# Redesigning a minibinder against a polyketide cyclase/dehydrase

An exposed β-strand offers backbone hydrogen bonds to almost any sequence, so a binder must also suit the side chains around it. On this polyketide cyclase/dehydrase from Actinomycetes, such a strand lies beside loops and helices that mix hydrophobic and acidic residues.

Target sequence: MGILQVSSETAFPNKPAEVYDFVTDPRNWVRVYPGSEMIEGVEELPLRLGDEWHEAGTGPVRYTWRLITAVRPWRWVFQSVGKLAHSREDGSGGHDGIMTISYTFSCPGEDVTLFHRSMTVEVPKGSDLPPGLIGSFEPKYIDIYHSAVAKALNG

Starting 64-residue minibinder: MSDRRKQRVTYNLELKDDNGEEQSAIIHRRKNLRTGEVEVRVEIPNPERQSPRFRRIVERLMRV

Structure prediction before any mutation:
């Protein structure tokens, strides 16, 4: 099993429930996450364990997400199985795998949230490392995401 | 309070290359949000065994 993992940590000057409610509504992702272009299937909040929704990204990128952990306002984990990114420079192909995204929220001080986000991709042994997938893990997208969330919460 | 001014990113890579050789790296990135200064530290257990493809991945993730 091959593993690609990125974890990130930043603080917001907001209460945990405020951060949680924003980032765990997938309809907000198109406002804050680079390459998130459309969310479908979020009919009612809060999402319940086992609920699924769909995300369309740039070009042919598609995800089906399923909620597997939700403990408001502290923990939210969701997962996608299937094609993880194009494995070729021309955008064709891709690898079957499992992508798990985990949010953890803690309150280190009054009105402050420490937001920990982990993205873990598991690929079959002997699989190539798809270049498009690595691009999705670049630090600049993490920086943009954190800044956009802070702006959405605090102007 | 001080932690709100820092962003931390950690990459953990454990993959096999085209020849079946185990490739691993841990990349630690810290950014001072006040100044924009970035520090990167990389742990590669067997740097002489790294494939050119894996090295390019690590280099891509190390960019500031």
């Amino acid at each position: 099993m091959g593993i690609l993992q990125v974890s990130s940590e930043t603080a917001f000057p907001n209460k945990p429930a405020e951060v949680y409610d924003f980032v765990t509504d997938p309809r907000n992702w198109v406002r804050v996450y680079p390459g998130s272009e459309m969310i479908e299937g979020v009919e009612e909040l809060p999402l319940r364990l086992g609920d699924e929704w769909h995300e369309a990204g740039t070009g042919p990128v598609r995800y089906t997400w399923r909620l597997i952990t939700a403990v408001r306002p502290w923990r939210w984990v969701f997962q996608s199985v299937g094609k993880l990114a194009h494995s070729r420079e021309d955008g064709s192909g891709g690898h079957d795998g499992i992508m798990t995204i985990s949010y953890t929220f803690s309150c280190p001080g009054e009105d402050v949230t420490l937001f920990h986000r982990s993205m873990t991709v598991e690929v079959p042994k002997g699989s190539d490392l798809p270049p498009g997938l690595i691009g999705s893990f670049e630090p600049k997208y993490i920086d943009i995401y954190h800044s956009a969330v802070a702006k959405a919460l605090n102007g | 309070m001080s932690d709100r001014r820092k962003q931390r990113v950690t990459y953990n890579l454990e993959l096999k290359d085209d020849n079946g050789e185990e490739q691993s790296a841990i990349i630690h990135r810290r950014k001072n949000l006040r100044t924009g200064e970035v520090e990167v530290r990389v742990e590669i257990p067997n740097p002489e065994r790294q494939s050119p493809r894996f090295r390019r991945i690590v280099e891509r993730l190390m960019r500031v």

The binder pairs its first strand with the target strand, while its second strand and helix meet the neighboring surface. All structures and outcomes here are computed, and none is measured. Each variant is compared with the reference, the best design up to that point.

## 1. Arg29Asn

Arg29, on the binder's second strand, rests against target Pro139. Asparagine here is disfavored by the calculation.

Asn29 still meets Pro139, and binder Gln7 and Lys31 gain packing against target Asp143. The lost positive charge may matter near this acidic residue. The starting design remains the reference.

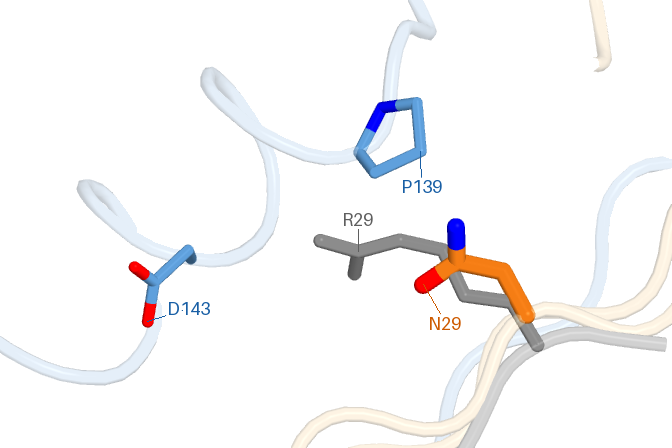
Arg29Asn, with the old side chain in gray, the new one in orange, and target Pro139 and Asp143 in blue. Dashes in these pictures mark polar contacts in a single prediction; the discussion ignores those that don't recur across predictions.

## 2. Ile57Val

Ile57, in the binder's helix, lies against target Ile134. Shortening it to valine is predicted to be neutral.

Valine keeps that hydrophobic contact, so the extra carbon seems dispensable. Neutral changes are not carried forward.

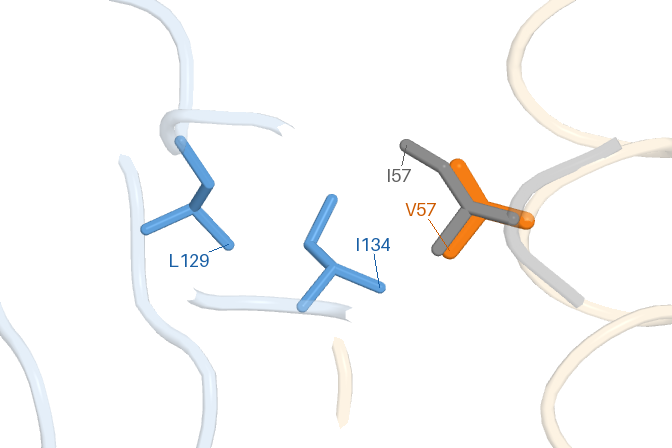
Ile57Val beside target Leu129 and Ile134.

## 3. Arg63Gln

Arg63, in a binder loop, only grazes target Pro139. The glutamine variant matches the reference in silico.

Gln63 is just as peripheral, which probably explains why removing this charge matters little.

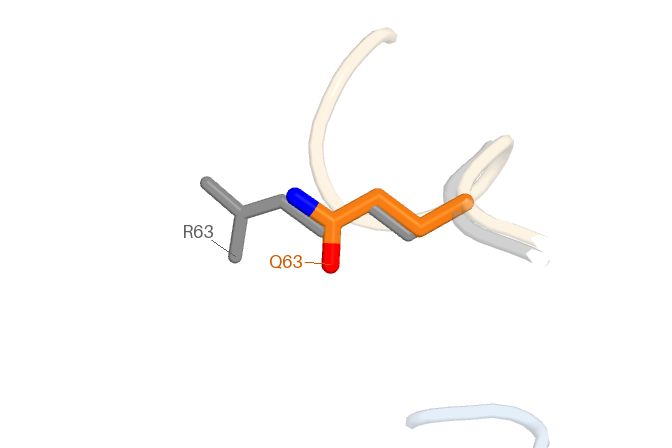
Arg63Gln, with no target residue near enough to draw.

## 4. Thr10Ser

Binder Thr10, on the first strand, shares a backbone hydrogen bond with target Ser7. Serine is about equal by the score.

The bond persists, as it involves only main-chain atoms, and threonine's methyl group appears to add little.

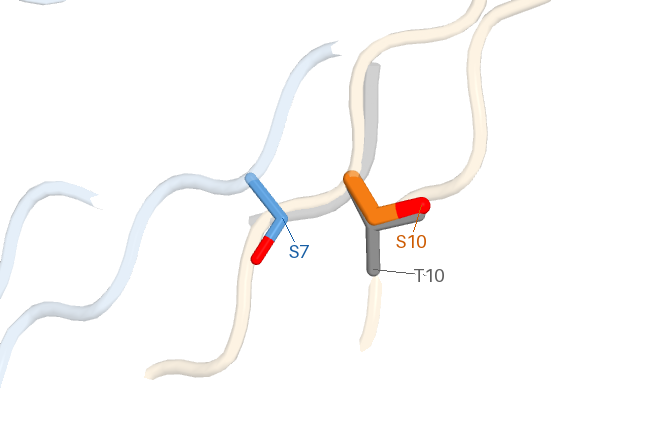
Thr10Ser opposite target Ser7.

## 5. Asn12Thr

Further along that strand, binder Asn12 pairs through its backbone with target Gln5. Threonine is expected to leave affinity essentially unchanged.

Thr12 pairs in the same way. Although β-branched residues generally suit strands, that tendency brings no evident gain here.

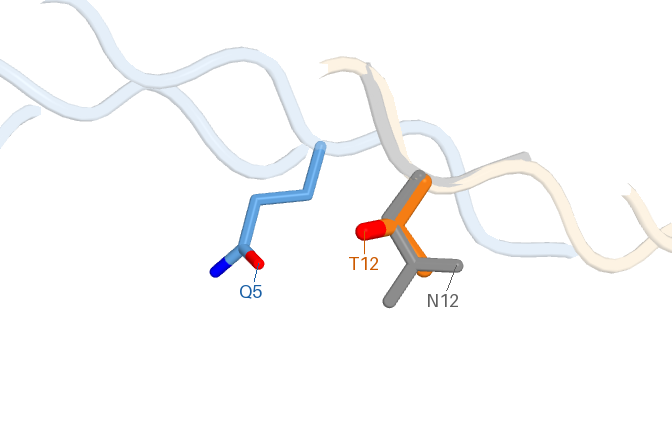
Asn12Thr opposite target Gln5.

## 6. Arg53Thr

From the binder's helix, Arg53 donates a hydrogen bond to the backbone of target Leu129. The calculation has no clear preference between arginine and threonine.

Thr53 makes no lasting target contact. The lost bond may be worth little because water can replace it.

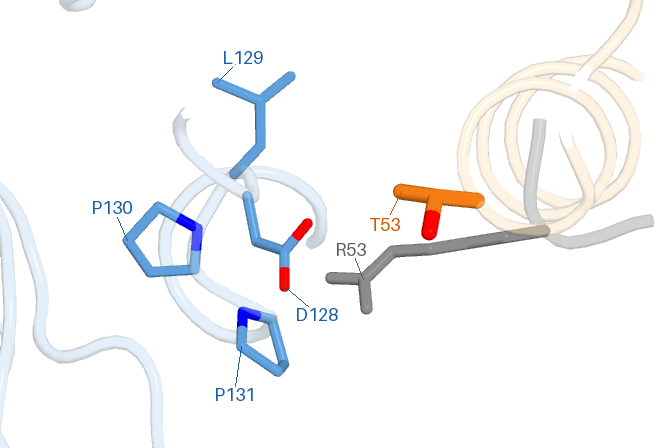
Arg53Thr near target Asp128, Leu129, Pro130 and Pro131.

## 7. Asp18Asn

Asp18, in a binder loop, sits near the like charge of target Asp128. Its uncharged counterpart, asparagine, is predicted to be neutral in effect.

Asn18 removes the repulsion but forms no persistent contact. Solvent may already screen the two acids.

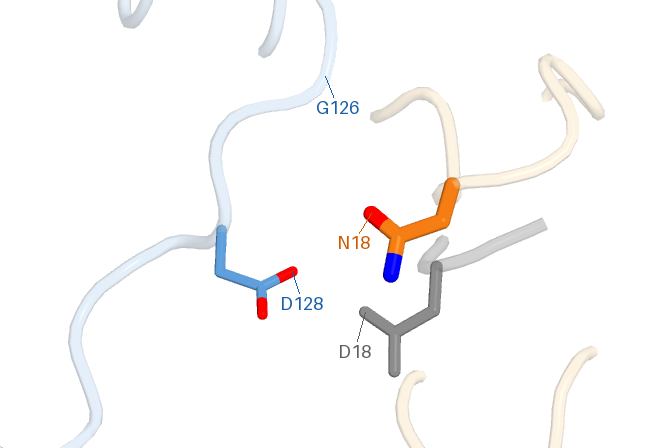
Asp18Asn near target Gly126 and Asp128.

## 8. Glu14Met

Glu14, on the binder's first strand, makes a backbone hydrogen bond with target Ile3. The methionine variant outperforms the starting design in silico and becomes the reference.

Met14 keeps the bond and also packs against Ile3, while binder Asn12 gains a hydrogen bond to target Gln5. A flexible, nonpolar side chain probably covers isoleucine better than a carboxylate, which prefers to stay hydrated.

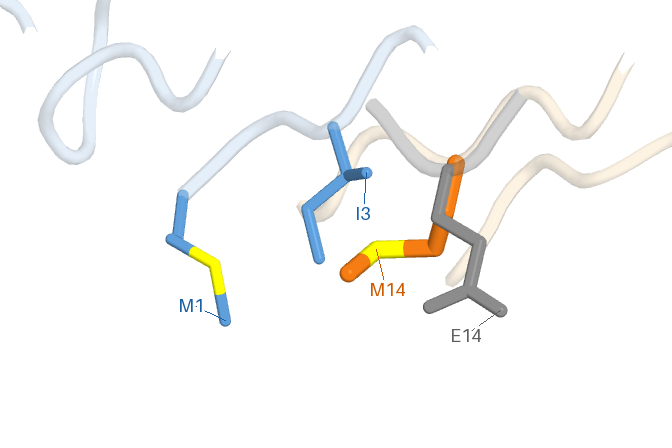
Glu14Met beside target Met1 and Ile3.

## 9. Leu61Lys

Leu61, in the binder's helix, lightly brushes target Ile134, Phe137, Glu138 and Pro139. Lysine is expected to reduce affinity sharply.

Lys61 packs against Ile134 and hydrogen-bonds to its backbone, and binder Arg29 gains a salt bridge to target Asp143. However, binder Val9 and Arg60 lose their packing against target Ser8 and Glu138, respectively. The likely cost is burying a charge among mostly nonpolar groups, which the new bonds may not repay.

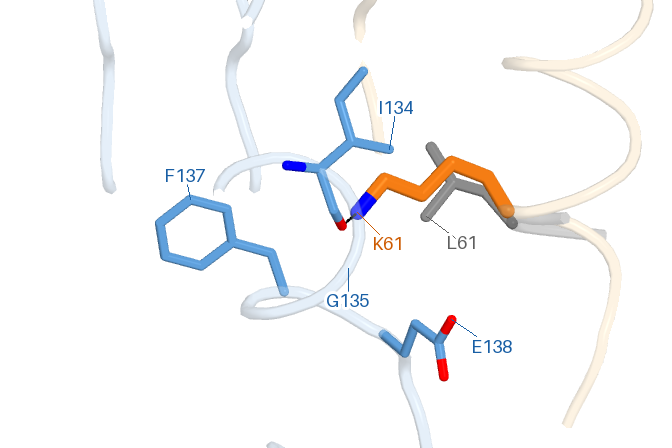
Leu61Lys among target Ile134, Gly135, Phe137 and Glu138.

## 10. Val9Thr

Val9, on the binder's first strand, contacts target Ser8 and Ile142. Threonine is predicted to be beneficial, and it joins Met14 in the reference.

Thr9 retains only the Ser8 contact. Binder Gln7 also loses its hydrogen bond to target His146, and binder Arg60 its packing against target Glu138. These losses do not explain the gain. Perhaps a hydroxyl on a valine-sized side chain better suits the neighboring serine.

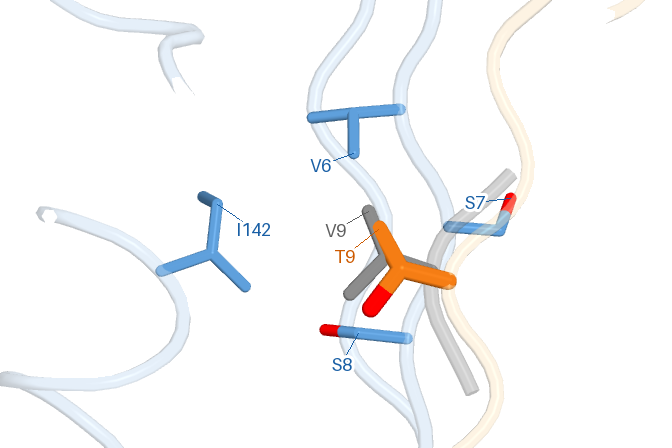
Val9Thr with target Val6, Ser7, Ser8 and Ile142.

## 11. Leu15Thr

Binder Leu15, late in the first strand, leans on target Leu129. Threonine is strongly disfavored by the calculation.

Thr15 merely skims target Met1, Gly2, Ser127 and Asp128. Binder Met14 loses its packing and Lys16 its backbone bond with target Met1, and binder Tyr11 stops packing against target Phe137. Although the binder's helix gains some contacts, the pattern suggests that leucine anchors this end of the strand.

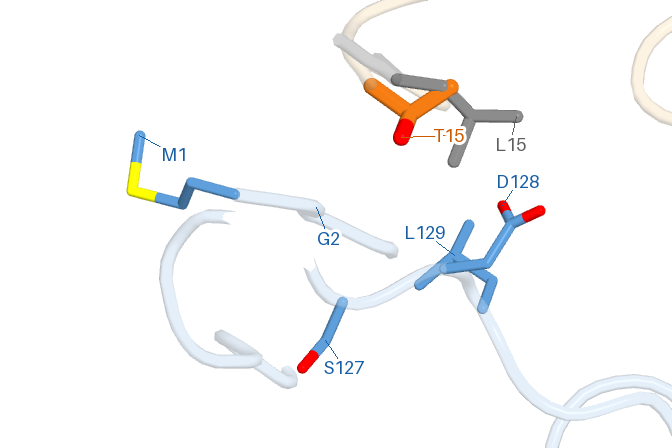
Leu15Thr with target Met1, Gly2, Ser127, Asp128 and Leu129.

## 12. Asn12Asp

Binder Asn12 still pairs with the backbone of target Gln5. Aspartate, similar in shape but charged, performs about as well in silico.

The pairing holds, and binder Arg60 regains packing against target Glu138. As with threonine, the backbone seems to do the work here.

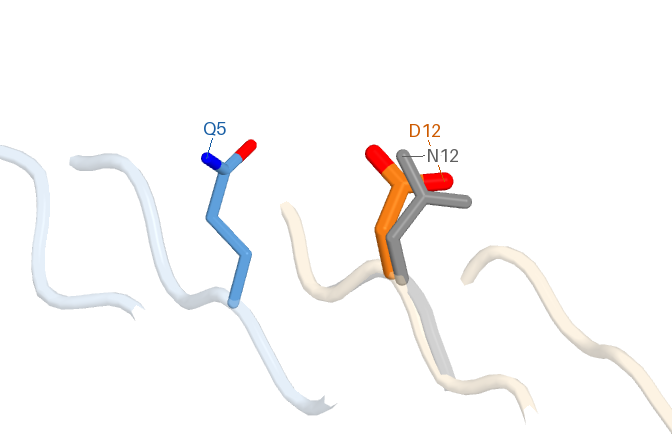
Asn12Asp opposite target Gln5.

## 13. Gln7Phe

Binder Gln7, early in the first strand, hydrogen-bonds to target Asp143 and touches target His146. Phenylalanine is neither superior nor inferior by the score.

The ring contacts target Ser8, Glu9, Ile142, Asp143 and His146, and binder Arg60 again packs against target Glu138. Broader coverage may simply offset the lost hydrogen bond and the cost of shielding acids from water.

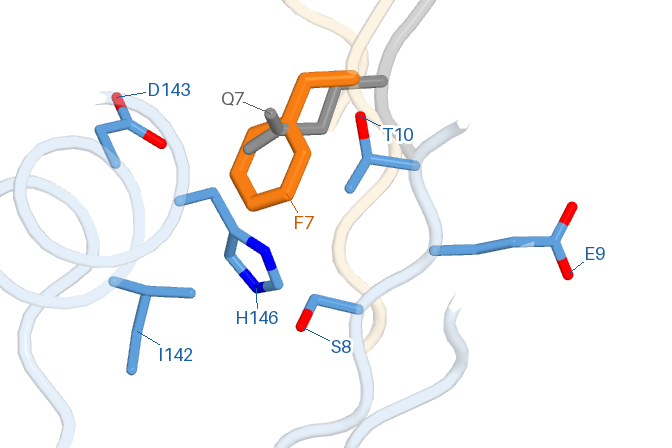
Gln7Phe with target Ser8, Glu9, Thr10, Ile142, Asp143 and His146.

## 14. Lys6Arg

Lys6, on the binder's first strand, has no consistent partner on the target. Arginine is expected to make little difference to affinity.

Arg6 finds no partner either, though binder Arg60 picks up packing against target Glu138. Keeping the same charge outside the interface plausibly alters little.

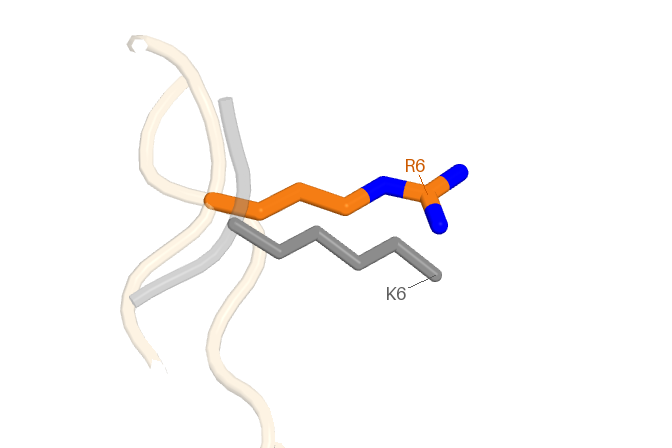
Lys6Arg, with no target residue close enough to show.

## 15. Asn12Pro

This variant replaces binder Asn12, the backbone partner of target Gln5, with proline. The change is predicted to be severely deleterious.

Pro12 bonds with the backbone of target Ser7 instead, suggesting that the strand slips out of register. Binder Met14 leaves target Met1, binder Asp18 reaches target Lys125 and Gly126, and binder Arg29 bridges to target Asp143. Unlike asparagine, threonine and aspartate, proline lacks a backbone NH, which probably prevents the original pairing.

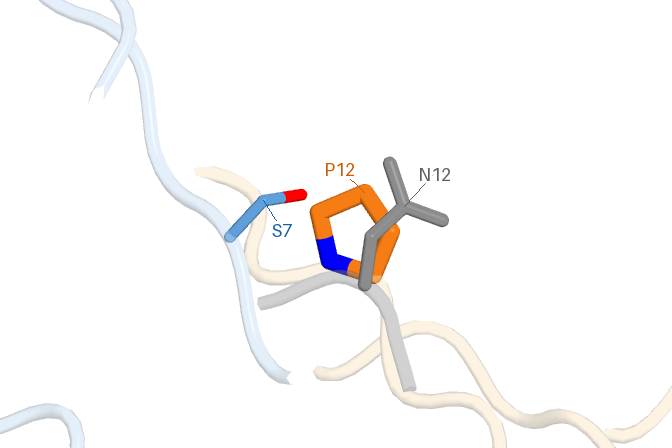
Asn12Pro near target Ser7, with the old binder superimposed on the new pose.

## 16. Asp17Glu

Asp17 ends the binder's first strand without any stable target contact. Lengthening it to glutamate is predicted to be neutral.

Glu17 carries the same charge and also fails to engage the target, so the added reach apparently goes unused.

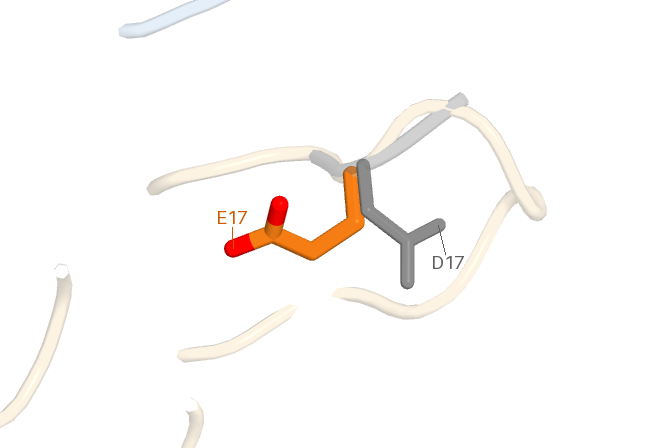
Asp17Glu, with no target residue within drawing range.

## 17. Thr9Ile

Binder Thr9 sits against target Ser8. The isoleucine variant is far inferior by the score.

Ile9 contacts target Pro139 and Ile142 instead. Binder Arg29 and Arg60 gain contacts, but binder Gln7 loses its bond to target Asp143, and binder Met14 and Lys16 lose contacts with target Met1. Since valine also trails threonine, this position seems to prefer a small, polar group, and extra bulk may displace the strand.

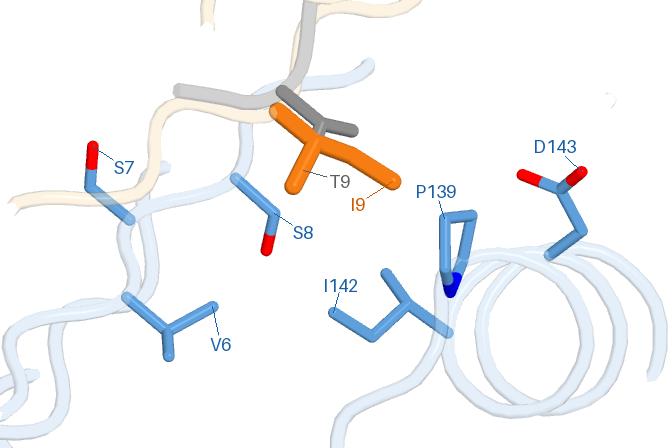
Thr9Ile with target Val6, Ser7, Ser8, Pro139, Ile142 and Asp143.

## What the predictions favor

The best design is Val9Thr + Glu14Met. It far outperforms the start in silico, and its interface is predicted with moderate confidence.

Final sequence: MSDRRKQRTTYNLMLKDDNGEEQSAIIHRRKNLRTGEVEVRVEIPNPERQSPRFRRIVERLMRV

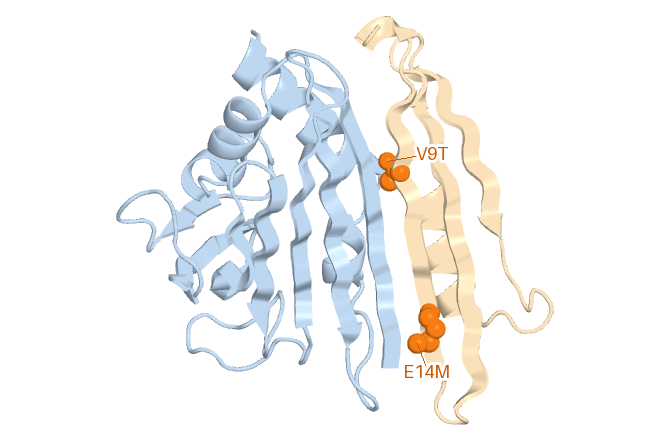
The final complex, with the target in pale blue, the binder in pale orange, and binder Thr9 and Met14 as orange spheres.

The predictions favor an unbroken strand pairing, with binder positions 8, 10, 12, 14 and 16 bonded to the backbones of target Glu9, Ser7, Gln5, Ile3 and Met1. Along the binder strand, they prefer small, polar threonine at 9, nonpolar methionine at 14 over target Met1 and Ile3, and hydrophobic leucine at 15 against target Leu129. On the second strand, arginine at 29 is preferred to asparagine.

Binder Tyr11 and Leu13 add hydrophobic packing, while binder Lys31 and Arg60 form salt bridges with target Asp143 and Glu138, though no variant tests these four. Binder positions 6, 7, 10, 17, 18, 53, 57 and 63 tolerate the changes tried. The calculation argues against proline at 12, extra hydrophobic bulk at 9, a short polar residue at 15, and a positive charge in place of Leu61.